Q: The target is a DUF2750 domain-containing protein from Pseudomonadota: MSNSGKQAHDFYADVISHNKVWTIKGKNGDIIFVSSIGTKIQPFWSKLTRVQKIIKSTPEYSNFEPVEVPWNEFEYELAPKLKEKNIYVGVNWSGKNLTGFDMPAFQLIEIVKSNKEAALTHHSSGTPNGAP

The starting design is a 69-residue minibinder: MVEEILKKIDNAKDPYKVLEEVVEEILKNDFSDEEIDEIAVRIARKFPRPIAHVLTSYVYQAAEERRRQ

Predicted structure:
Amino acid sequence: MSNSGKQAHDFYADVISHNKVWTIKGKNGDIIFVSSIGTKIQPFWSKLTRVQKIIKSTPEYSNFEPVEVPWNEFEYELAPKLKEKNIYVGVNWSGKNLTGFDMPAFQLIEIVKSNKEAALTHHSSGTPNGAP
Amino acid sequence: MVEEILKKIDNAKDPYKVLEEVVEEILKNDFSDEEIDEIAVRIARKFPRPIAHVLTSYVYQAAEERRRQ
């Protein structure tokens, strides 16, 4: 599994477990980043400690502050606004190069929903196939 | 004119100095959403990822401020 794939997997699992995400804000409000190919992106992380680590290790981000976003607010309020403005979500960007997957907000929502449904239908964690 | 800003970005050596010039022009003029996107993309192509993110965020903040005036 690639590093970006591992960080995305952790993102999905953390959201299912904690029902919240974190982004960053500047002094003048919301942040919109742009990639070299023209994609508008708002980055999100699945743990506060991930955001704190990025801010600490990235001097250019020193004036940004973490902002907690409940997952239901992300799903029903933020994602429609991001779609309207054609802004993608960055998923657990990490490392000195801030690498990670970027995707439409509703794609992220569908992945989390699908993984949550899969987790609910499994009983493998305790008794795989039951005792013989 | 947006082309003059784009040339300044292409020739820039100091990212924060060129950002200051770009923000000043955005606050003085009524650039279209497309023109703001062109400015942001040119910055993102010129400068490396952590600093480009900061610069492009300020470009959009300036555009929003202009539209509120």
């Amino acid at each position: 599994m690639s590093n970006s794939g591992k960080q995305a997997h952790d993102f999905y699992a953390d959201v299912i477990s904690h029902n919240k995400v974190w982004t960053i804000k500047g002094k003048n409000g919301d942040i919109i980043f742009v990639s070299s190919i023209g994609t508008k992106i708002q980055p999100f992380w699945s743990k506060l400690t991930r955001v704190q680590k990025i801010i600490k290790s990235t001097p250019e981000y020193s004036n940004f502050e973490p902002v907690e976003v409940p997952w239901n607010e992300f799903e029903y309020e933020l994602a429609p606004k991001l779609k309207e403005k054609n802004i993608y979500v960055g998923v657990n960007w990490s490392g000195k190069n801030l690498t990670g997957f970027d995707m439409p907000a509703f794609q992220l929502i569908e992945i989390v929903k699908s993984n949550k449904e899969a987790a609910l239908t499994h009983h493998s964690s305790g008794t795989p196939n039951g005792a013989p | 004119m947006v082309e003059e800003i784009l040339k300044k970005i292409d020739n820039a050596k100091d990212p924060y100095k060129v950002l200051e010039e770009v923000v000043e022009e955005i606050l003085k003029n009524d650039f279209s959403d497309e023109e703001i996107d062109e400015i942001a993309v040119r910055i993102a192509r010129k400068f490396p990822r952590p600093i480009a993110h900061v610069l492009t965020s300020y470009v959009y903040q300036a555009a929003e401020e202009r539209r509120r005036q």

Where does it sit?

A: Its third and fourth helices cover a target strand around Phe33 and Val34, along with loops carrying Glu60, Tyr61, Phe64 and Trp93. All structures and binding outcomes here are computed predictions, not measurements.

Q: Is the binder mutation Ile51Glu deleterious to binding?

A: Yes, it is predicted to be deleterious. Ile51, in helix 4, rests against target Glu60, while the variant has no reliable pose. A charged side chain may be a poor substitute for that nonpolar contact.

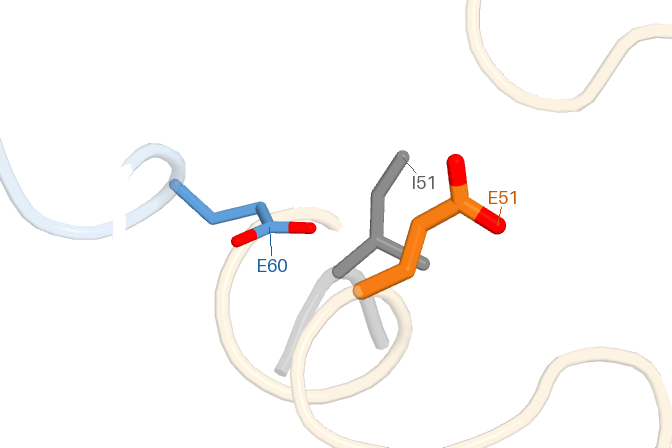
Ile51Glu beside target Glu60, with the old side chain gray, the new one orange and target residues blue. These views use one predicted model apiece and draw its polar contacts as dashes; the text follows the consensus of the predictions, so the two can differ.

Q: Weaker or stronger: the binder with Ile51Leu?

A: Stronger, by prediction, and it becomes the parent, the design that further mutations build on. Leucine stays nonpolar but only grazes target Glu60, so the contacts don't explain the gain.

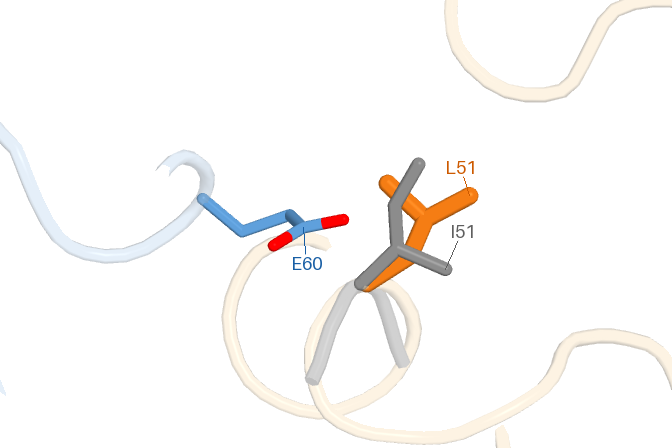
Ile51Leu beside target Glu60.

Q: Is Arg45Ala a neutral change for binding?

A: No, it is predicted to be highly detrimental. Arg45, in helix 3, lies against target Ser36 and hydrogen-bonds to its backbone. Alanine's side chain cannot make that bond, which may be why no convincing pose emerges.

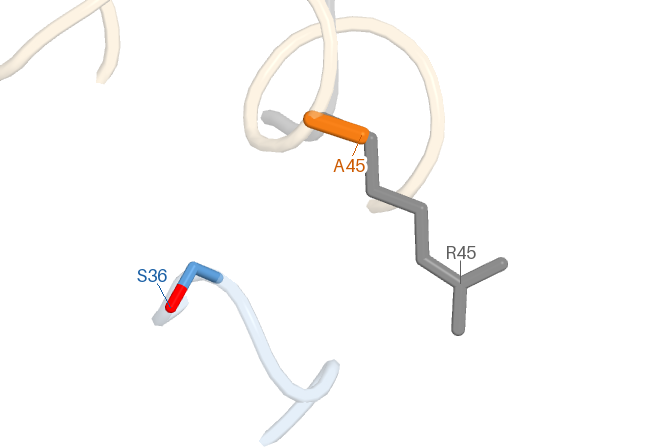
Arg45Ala near target Ser36.

Q: True or false: the Pro50Gly variant binds less tightly than the parent.

A: True, far less tightly in the model. Pro50, early in helix 4, nestles against target Thr58, Glu60 and Tyr61. Glycine removes the ring and loosens the backbone, and either could explain the variant's uncertain placement.

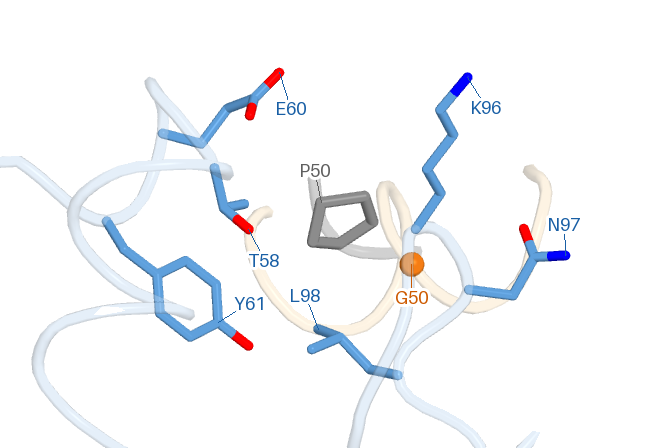
Pro50Gly with target residues including Thr58, Glu60, Tyr61 and Leu98.

Q: How would Thr56Ser change the interaction?

A: It is expected to weaken it. Thr56, in helix 4, presses on target Val34 and hydrogen-bonds to its backbone. Serine merely brushes target Ile32, Phe33 and Val34, and binder Ala40 loses Val34 too. Threonine's methyl group probably adds packing and orients the hydroxyl.

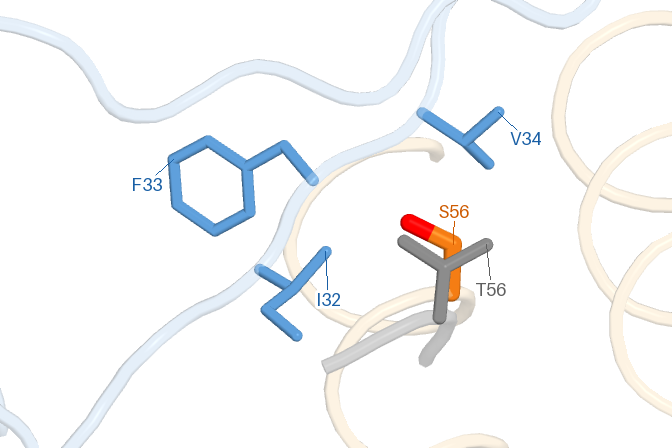
Thr56Ser beside target Ile32, Phe33 and Val34.

Q: Does Ala40Val favor binding or disfavor it?

A: It strongly disfavors it, by prediction. Ala40, in helix 3, sits against target Val34, and valine leaves no dependable pose. Its branched side chain may not fit there.

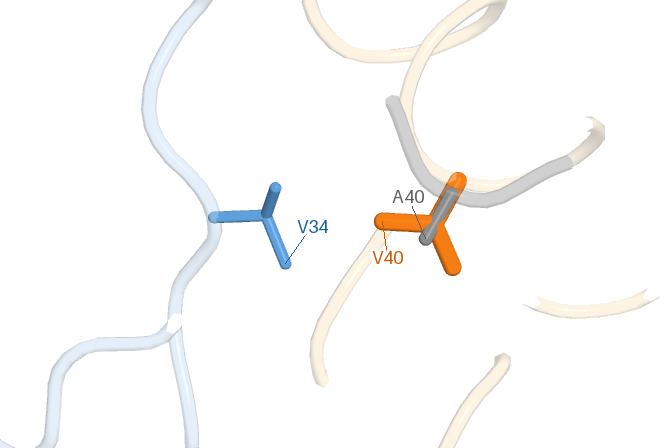
Ala40Val near target Val34.

Q: Is Val54Ala deleterious to binding?

A: Yes, the prediction is weaker binding. Val54, in helix 4, touches target Glu60, Tyr61 and Phe64, whereas alanine reaches only Glu60. Losing hydrophobic contact with the aromatic rings is the likely cost.

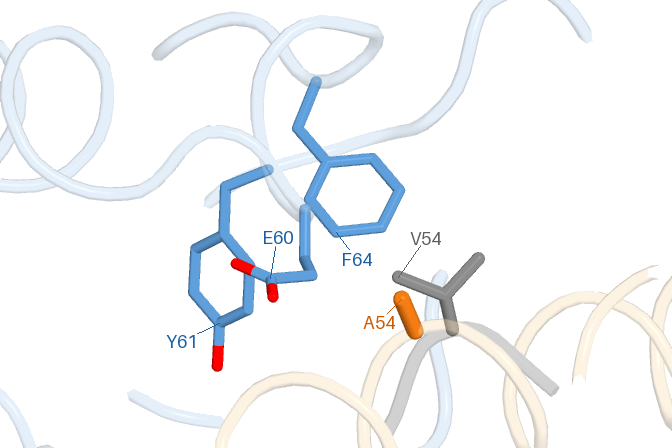
Val54Ala with target Glu60, Tyr61 and Phe64.

Q: Weaker or stronger with Ala44Gly?

A: Much weaker, as modeled. Ala44, in helix 3, meets target Val34, and the glycine variant cannot be placed reliably. Removing the methyl group may cost both a snug contact and helix stability.

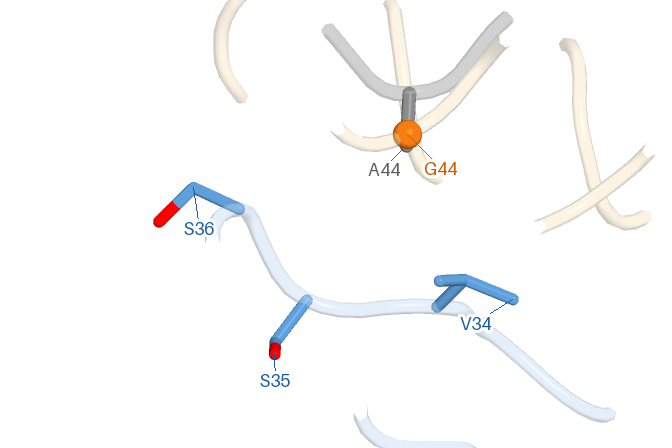
Ala44Gly beside target Val34, Ser35 and Ser36.

Q: Is Tyr58Lys neutral as far as binding goes?

A: No, it is predicted to be beneficial, and it joins Ile51Leu in the parent. Neither residue at this helix 4 position touches the target consistently, so the effect seems indirect. Binder Pro50 gains contact with target Leu98, and binder Ser57 a hydrogen bond to the target's Ile32 backbone, though packing against target Ser36 and Asn28 is lost.

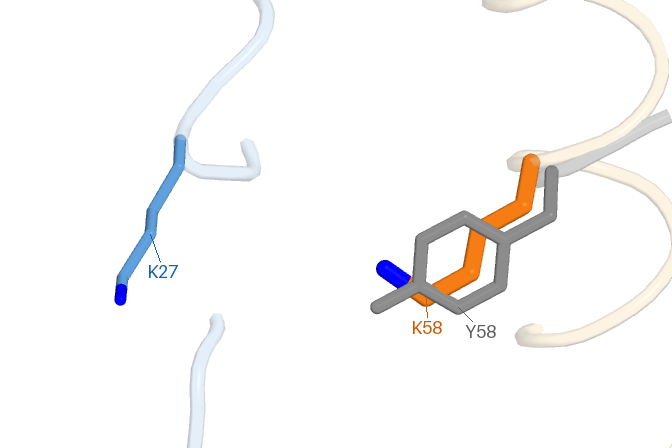
Tyr58Lys with target Lys27.

Q: True or false: the Val54His variant binds less tightly than the parent.

A: True, with a large predicted loss. Valine fits against target Glu60, Tyr61 and Phe64, while histidine yields no trustworthy pose. Its ring may be too bulky for that space.

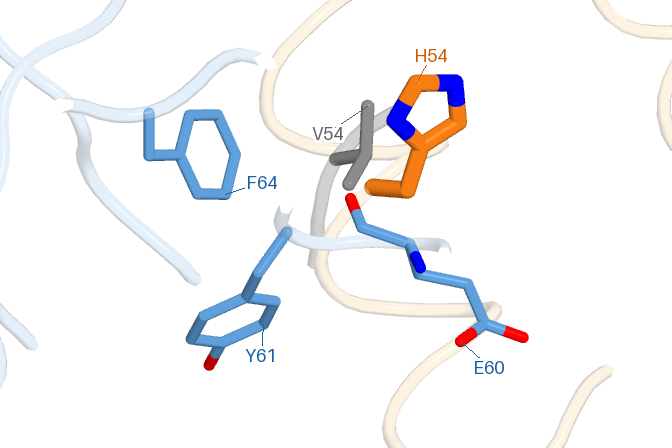
Val54His with target Glu60, Tyr61 and Phe64.

Q: How would Tyr60Phe change the interaction?

A: It would weaken it, according to the model. Binder Tyr60, in helix 4, spans target Ile32, Val34 and Lys40. Phenylalanine loses Ile32, and binder Ser57's hydrogen bonds to that residue disappear. The hydroxyl may help position the ring, though it shows no hydrogen bond to the target.

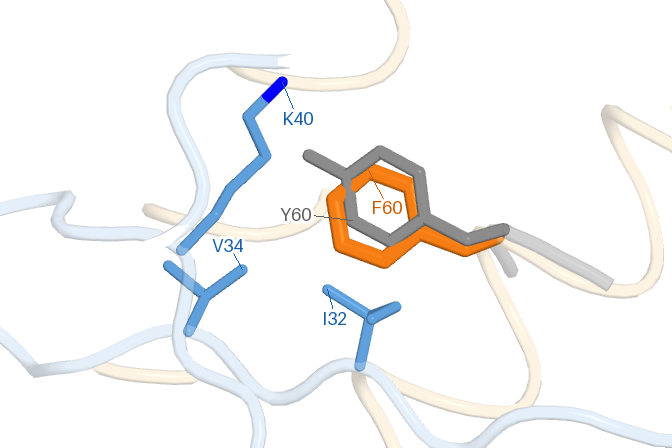
Tyr60Phe beside target Ile32, Val34 and Lys40.

Q: Does Ala44Ser favor binding or disfavor it?

A: It heavily disfavors predicted binding. Serine trades alanine's packing against target Val34 for hydrogen bonds to the backbone of Val34, Ser35 and Ser36. Elsewhere, contacts with target Gly38 and Leu98 and a backbone bond to Ile32 are lost. The new bonds apparently cannot repay the disturbed fit.

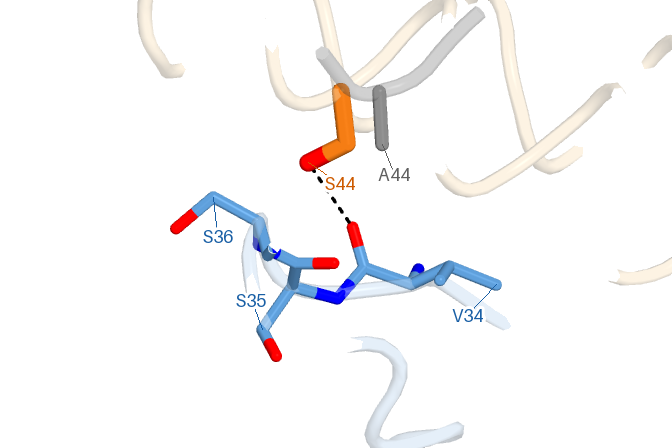
Ala44Ser beside target Val34, Ser35 and Ser36.

Q: Is Leu51Arg deleterious to binding?

A: Yes, severely so in the prediction. Leucine skims target Glu60, and arginine gives no reliable pose despite its complementary charge. With glutamate also unfavorable, this position seems to prefer a nonpolar side chain to either charge.

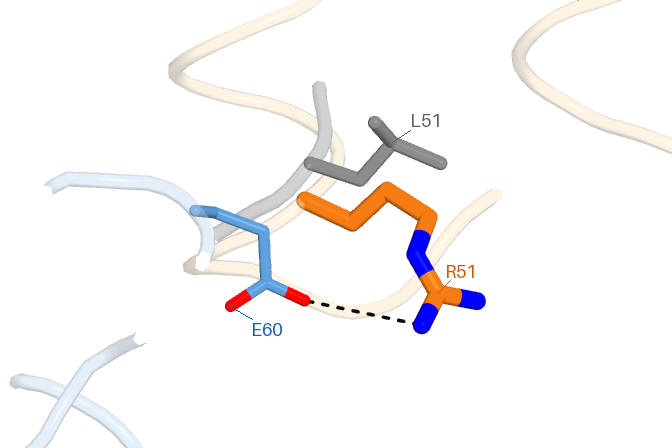
Leu51Arg near target Glu60.

Q: Weaker or stronger: the binder with Val54Phe?

A: Far weaker, as computed. Phenylalanine keeps target Glu60 but loses Tyr61 and Phe64. Binder His53 picks up contacts, while binder Thr56 loses its hydrogen bond to target Val34. Taken with alanine and histidine, this suggests a space sized for valine.

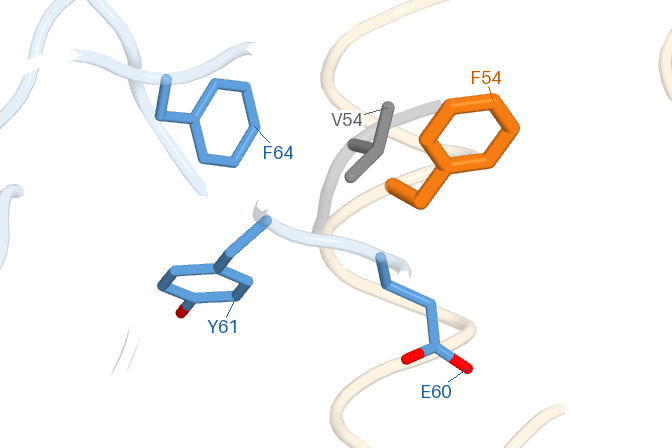
Val54Phe with target Glu60, Tyr61 and Phe64.

Q: Is Leu51Ile a neutral change?

A: No, restoring the original residue is predicted to be detrimental. Isoleucine makes fuller contact with target Glu60, but binder Pro50 loses target Leu98 and binder Val54 loses target Tyr61. Leucine, which branches farther from the backbone, may let its neighbors settle better.

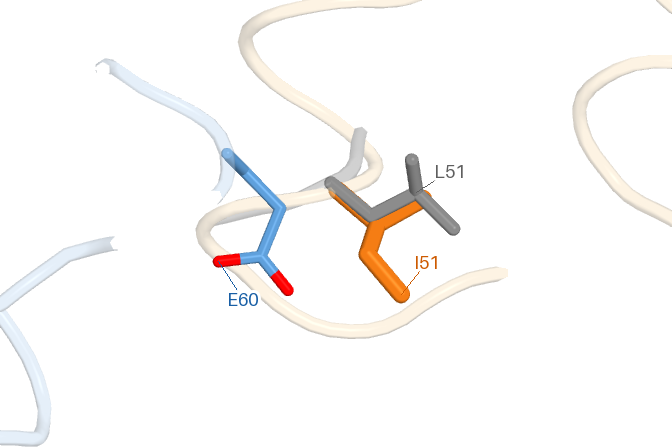
Leu51Ile beside target Glu60.

Q: True or false: the Ser57Tyr variant binds less tightly than the parent.

A: False; it is predicted to bind far more tightly, and the mutation is kept. Ser57, in helix 4, touches target Phe33 and hydrogen-bonds to Ile32. Tyrosine keeps Phe33 and the backbone-to-backbone bond with Ile32, gives up serine's side-chain bond, and extends over target Asp30, Ile31 and Phe64. Both it and binder Gln61 hydrogen-bond to the target's Asn28 backbone.

The ring probably fills space that serine leaves empty. That seems to outweigh binder Arg45 losing its bond to target Ser36, and binder Glu64 approaching the like-charged target Asp30.

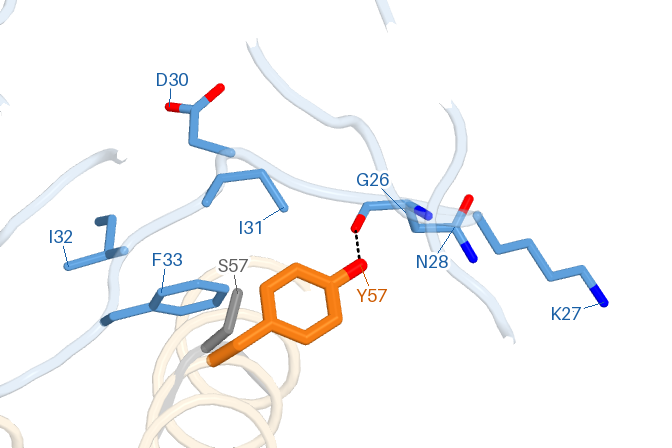
Ser57Tyr with target residues including Asn28, Asp30, Ile31, Ile32 and Phe33.

Q: Which design is best overall?

A: Ile51Leu+Ser57Tyr+Tyr58Lys, predicted to bind far better than the start, with a confidently modeled interface: MVEEILKKIDNAKDPYKVLEEVVEEILKNDFSDEEIDEIAVRIARKFPRPLAHVLTYKVYQAAEERRRQ

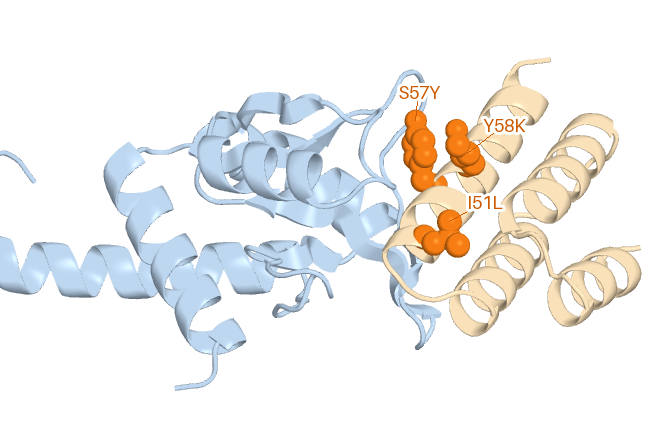
The final complex, with the target pale blue, the binder pale orange and the side chains that differ from the start as orange spheres.

Q: What does this target want from a binder?

A: The predictions favor an interface carried largely by the binder's helix 4: rigid Pro50, nonpolar Leu51, compact Val54 against the target's aromatic rings, Thr56 bonded to the strand, and tyrosines at 57 and 60. Lysine is preferred to tyrosine at 58, apparently indirectly. On helix 3, they favor alanines at 40 and 44 and arginine at 45, although Arg45's bond to target Ser36 is absent from the final model.

Binder Asp37 forms a salt bridge with target Lys40, and binder His53 meets target Phe33, Tyr61 and Trp93, but no variant tests either.

The predictions argue against charge at binder position 51, glycine at 44 or 50, extra bulk at 40, serine at 44 or 56, and removing Tyr60's hydroxyl. At 54 they disfavor both shrinking the side chain and adding a ring; the modeled room for a new ring is at 57.